Target: Peptidase C39 family protein from Acetobacteraceae

Target sequence: MLPPPANDRRLRRPEDFAGERGGHAPWCGPTAVATAAGLDYASACALLAQVAPDRYPPGREVVTAWWRDLLGALGLAGIPAEPRPVEGRKTLTRAVRDGLPAGWWLARVTGHFCLLEVARGGARVFDNRLHGEALSPSAHGRRRVTHLARVPTPPGAE

Starting minibinder sequence: SNERTFDEFERLLERLRREGTPAESEAAYIALHFAREEREEGEPPSDVIEAFAYYTGDFERSGERPELAATMRRVLGRLERILRAN

All structures and binding outcomes here are computed predictions, not measurements.

## Step 1: Position 43

What does E to D at position 43, in a binder loop, do?

Result: The variant ranks about level with the starting design, which remains the template. The shorter acid gives up a salt bridge to target R144, while binder D47 gains one to target R89, possibly compensating.

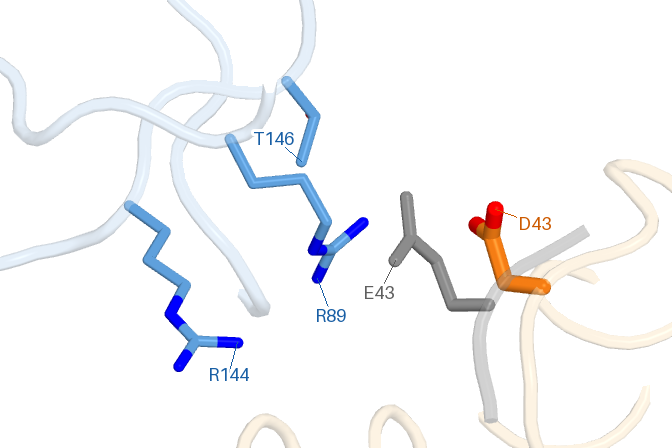
E to D at position 43 near target R89 and R144, with the old side chain gray, the new one orange and target residues blue. Each close-up shows one of several predicted models, with close polar atoms joined by dashes; the text goes by what most predictions agree on, which may be fewer bonds.

## Step 2: Positions 33 and 47

How about H to W at position 33 with D to N at position 47?

Result: Predicted affinity decreases. W33 spreads over target Y56 and V62 to T64 but lacks histidine's hydrogen bond to the target R55 backbone. Neutral N47 loses a salt bridge to target R144. Either replacement could be responsible.

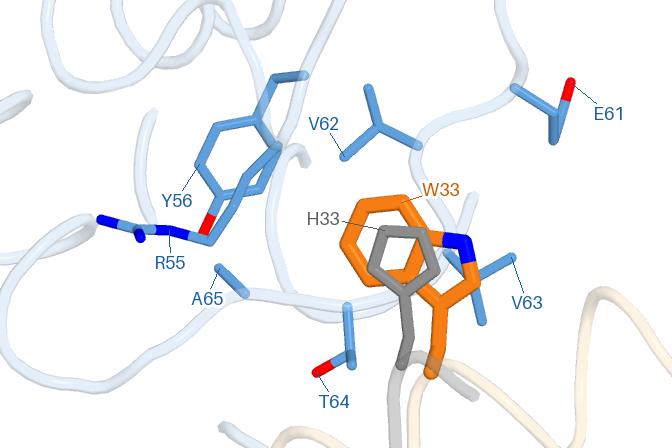
H to W at position 33, with target R55, Y56, V63 and T64.

## Step 3: Positions 36 and 43

What if R to M at position 36 accompanies E to D at position 43?

Result: The pair ranks lower. Position 36 loses its glancing contact with target W66, and the binder shifts, separating its I30, F34 and E37 from target V63, G111 and R108, respectively. Since D43 alone is neutral, M36 or the combination is the likely cause.

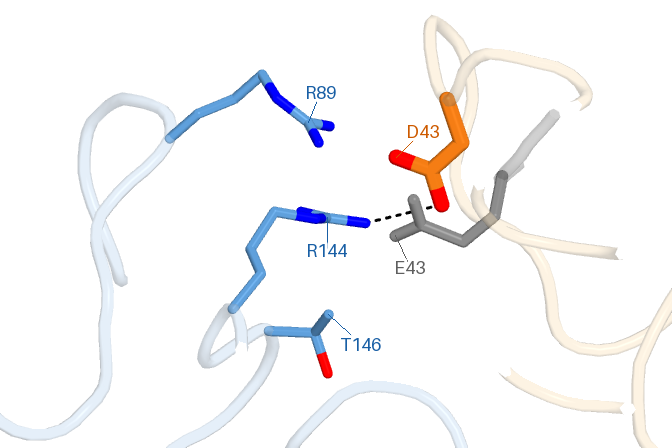
E to D at position 43, beside target R89 and R144.

## Step 4: Positions 43 and 50

What follows from E to G at position 43 and E to R at position 50?

Result: Predicted affinity holds roughly steady. G43 drops the salt bridge to target R144, and R50, still against target T110, brings positive charge near that arginine. This patch seems tolerant of charge changes.

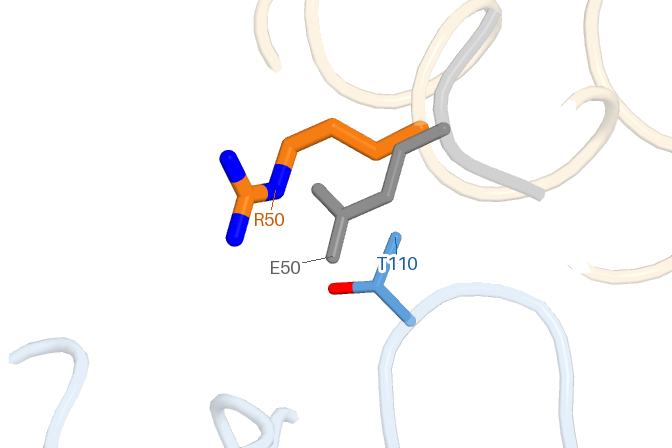
E to R at position 50, beside target T110.

## Step 5: Positions 29 and 47

How does Y to D at position 29 fare with D to N at position 47?

Result: It comes out behind in the prediction. D29 trades aromatic packing on target R60 for a salt bridge, while N47 only grazes its former partners, target T110 and R144. The new charge pair apparently cannot cover the combined losses.

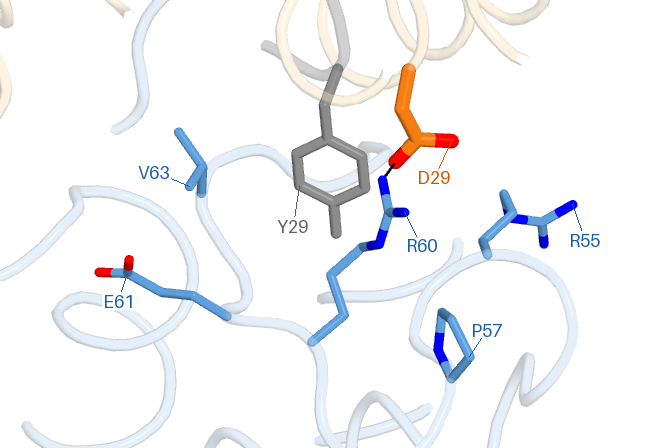
Y to D at position 29, near target P57 and R60.

## Step 6: Position 33

What happens with H to L at position 33?

Result: Predicted affinity increases, and this variant becomes the template. On the binder's second helix, histidine lies against target T64 and hydrogen-bonds to the target R55 backbone; leucine instead rests on target V63. A compact hydrophobic side chain plausibly suits that nonpolar neighbor better.

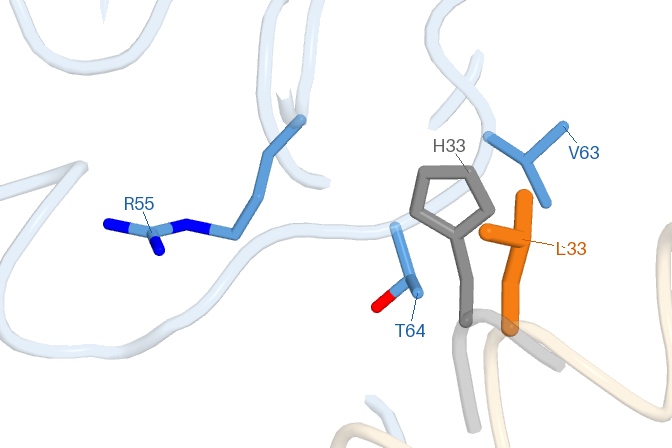
H to L at position 33, with target R55, V63 and T64.

## Step 7: Positions 30 and 64

What about I to L at position 30 plus E to I at position 64?

Result: The variant ranks far lower. I30 nestles against target W27 and V63, whereas L30 finds no lasting partner. I64 touches target H24 and E61 but loses the hydrogen bond to H24. Binder Y29 and F34 also lose packing, suggesting a wider disturbance.

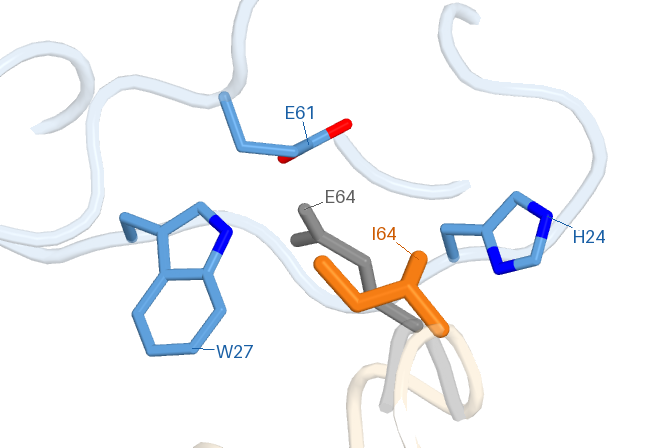
E to I at position 64 near target H24 and E61, with the old binder laid onto the new pose.

## Step 8: Position 37

Does E to F at position 37 change the ranking?

Result: The predicted effect is about neutral. Glutamate's salt bridge to target R108 and hydrogen bond to target T64 give way to ring packing against target W66, W67, R108 and H147. That packing may offset the lost polar contacts.

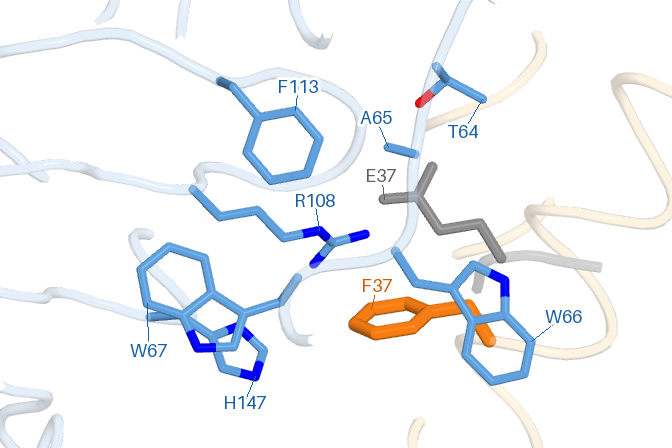
E to F at position 37, among target W66, W67, R108 and H147.

## Step 9: Positions 29 and 54

Where do Y to P at position 29 and Y to E at position 54 lead?

Result: Predicted affinity is much lower. P29 scarcely reaches target R60, and proline may strain the helix. E54 forms a salt bridge with target R143 but abandons tyrosine's packing on target H112 and H140. The two effects cannot be separated.

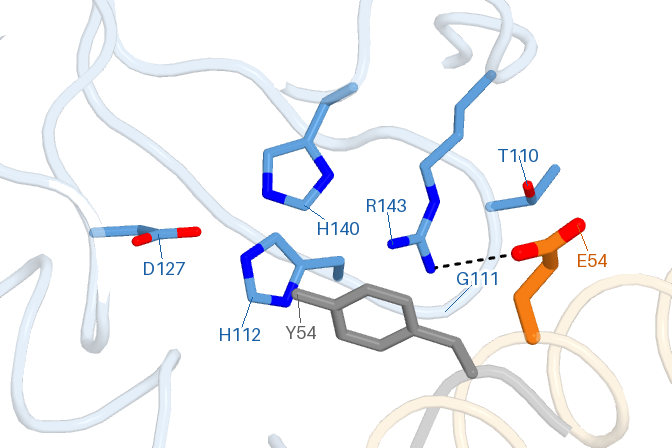
Y to E at position 54, with target H112, H140 and R143.

## Step 10: Position 37

How does the template respond to E to W at position 37?

Result: The predicted effect is strongly negative. The binder cannot be placed reliably, so no new contacts explain it. Since phenylalanine is tolerated, tryptophan may simply be too bulky beside target W66 and R108.

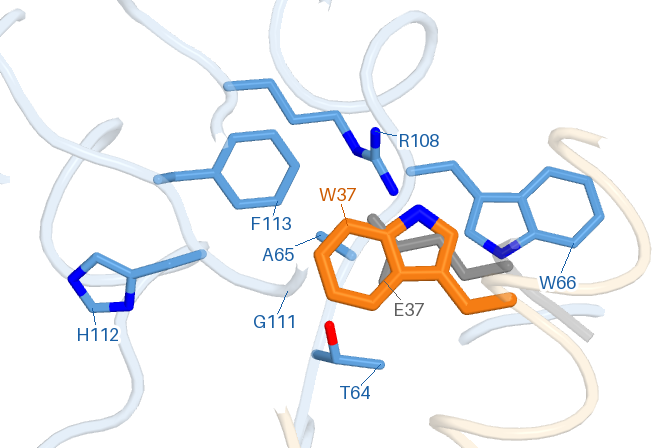
E to W at position 37, near target T64, W66 and R108.

## Step 11: Positions 40 and 41

What comes of E to R at position 40 and E to A at position 41?

Result: The pair comes out far behind in the prediction. R40 turns a salt bridge with target R68 into a meeting of positive charges, while A41 loses hydrogen bonds to target H147 and the W67 backbone. Repulsion and lost contact could both contribute.

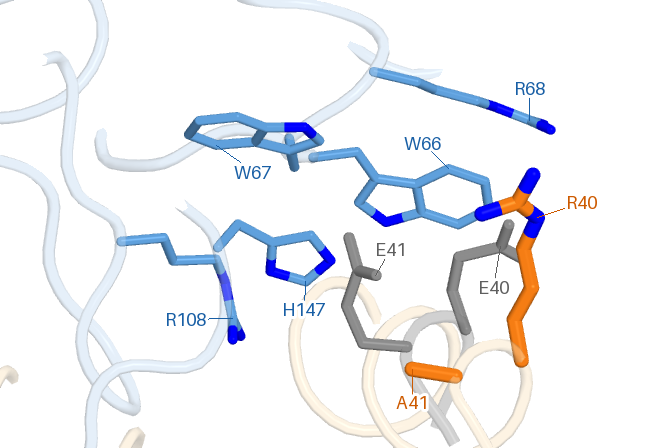
E to R at position 40 and E to A at position 41, with target W67, R68 and H147.

## Step 12: Positions 41 and 47

What about E to F at position 41 with D to P at position 47?

Result: This variant ranks higher, and both replacements join the template. F41 lies against target H147 without glutamate's hydrogen bonds; P47 loses the salt bridge to target R144 and only brushes target T110. Binder S25, Y29 and L33 gain contacts with target R60, P57 and R55, respectively, so better overall seating may explain the gain.

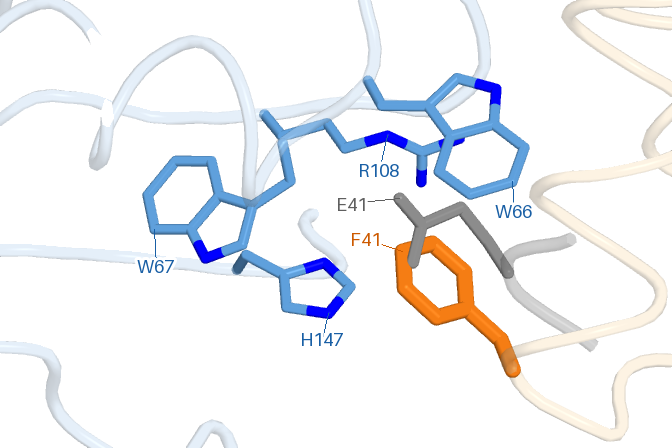
E to F at position 41, beside target R108 and H147.

## Step 13: Positions 34 and 37

What do F to T at position 34 and E to L at position 37 do together?

Result: Predicted affinity decreases sharply, and no reliable binding arrangement emerges. In the template, F34 meets target T64 and G111, while E37 bonds with target R108 and the W67 backbone. Changing both may remove too much support.

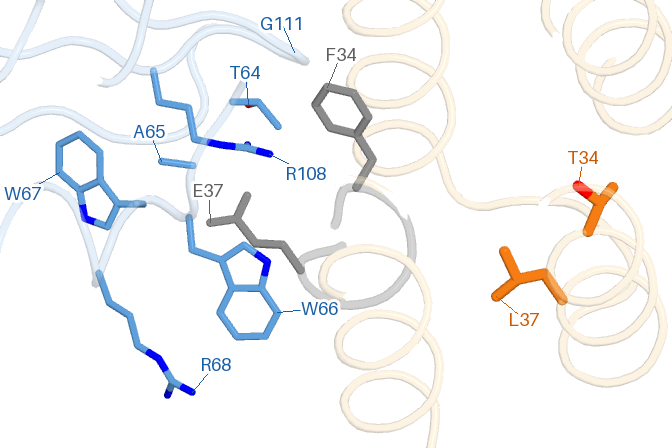
F to T at position 34 and E to L at position 37 near target T64 and R108, with the variant laid onto the earlier pose.

## Step 14: Positions 34 and 58

How do F to I at position 34 and D to E at position 58 fare?

Result: The predicted effect is positive, and the template takes both. I34 makes less contact than phenylalanine, just skimming target T64. The longer E58 keeps the salt bridge to target R129 and also reaches target W27, which may help. Binder Y54 switches its hydrogen bond from target R129 to H112. Neither replacement is tested alone.

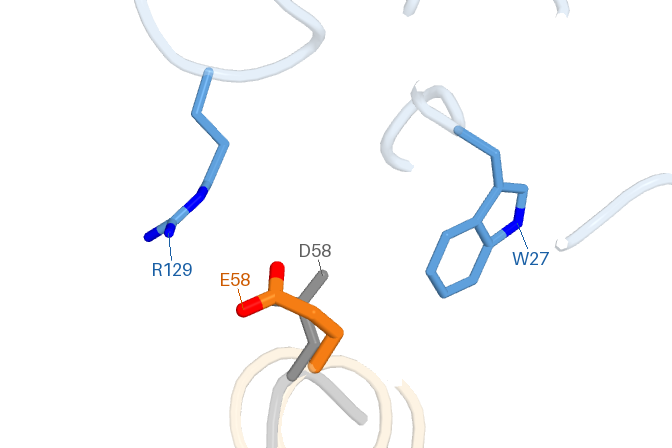
D to E at position 58, with target W27 and R129.

## Step 15: Position 40

What is the effect of E to W at position 40?

Result: The ranking hardly moves, so E40 stays. Tryptophan gives up packing on target W66 and the salt bridge to target R68, suggesting that these contacts are dispensable here.

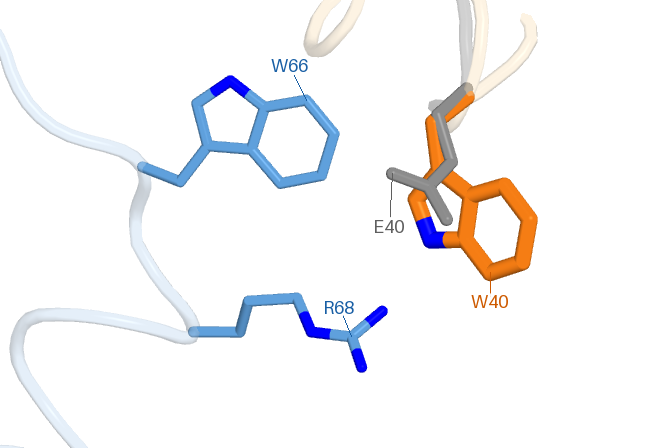
E to W at position 40, near target W66 and R68.

## Step 16: Positions 41 and 64

What happens with F to L at position 41 and E to Y at position 64?

Result: Predicted affinity is about the same, and the template stands. L41 keeps contact with target H147 but not R108. Y64 exchanges hydrogen bonds to target H24 and A25 for one to target E61 and added packing on target W27, perhaps an even trade.

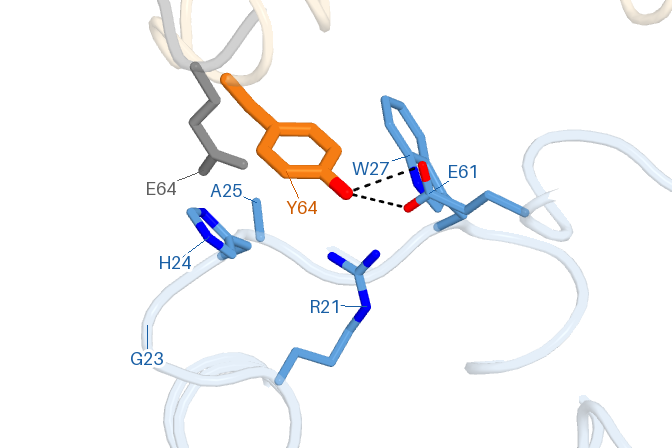
E to Y at position 64, with target H24, A25, W27 and E61.

## What this target wants

The best design, from step 14, ranks far higher than the start and carries L33, I34, F41, P47 and E58.

Final sequence: SNERTFDEFERLLERLRREGTPAESEAAYIALLIAREEREFGEPPSPVIEAFAYYTGEFERSGERPELAATMRRVLGRLERILRAN

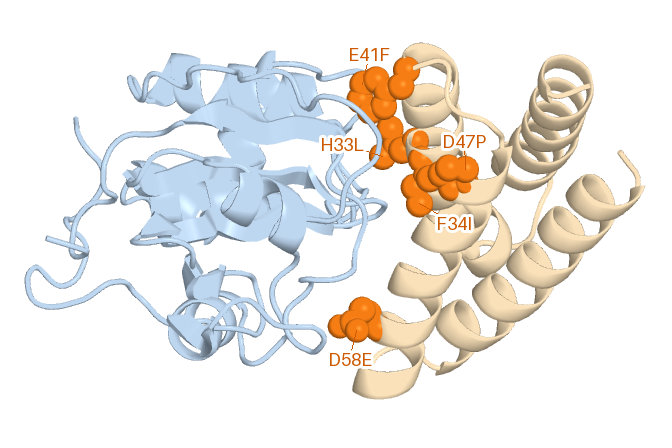
The final complex, with the target pale blue, the binder pale orange and side chains that differ from the start as orange spheres.

The predictions favor hydrophobic packing flanked by acids that meet the target's arginines. On the binder's second helix, that means aromatic Y29 against target R60, branched I30 on target V63, compact L33 near target T64, and hydrophobic F41 on target H147. Position 37, facing target W66 and R108, accepts glutamate or phenylalanine.

On the third helix, the favored design sets aromatic Y54 against target H112, Y55 and F59 against target W27, and acidic E58 beside target R129. Binder positions 43 and 50 appear permissive.

The predictions disfavor tryptophan at 37. On the evidence of paired replacements only, they also argue against arginine at 40 with alanine at 41, threonine at 34 with leucine at 37, leucine at 30 with isoleucine at 64, asparagine at 47, methionine at 36, and removing the rings at 29 and 54.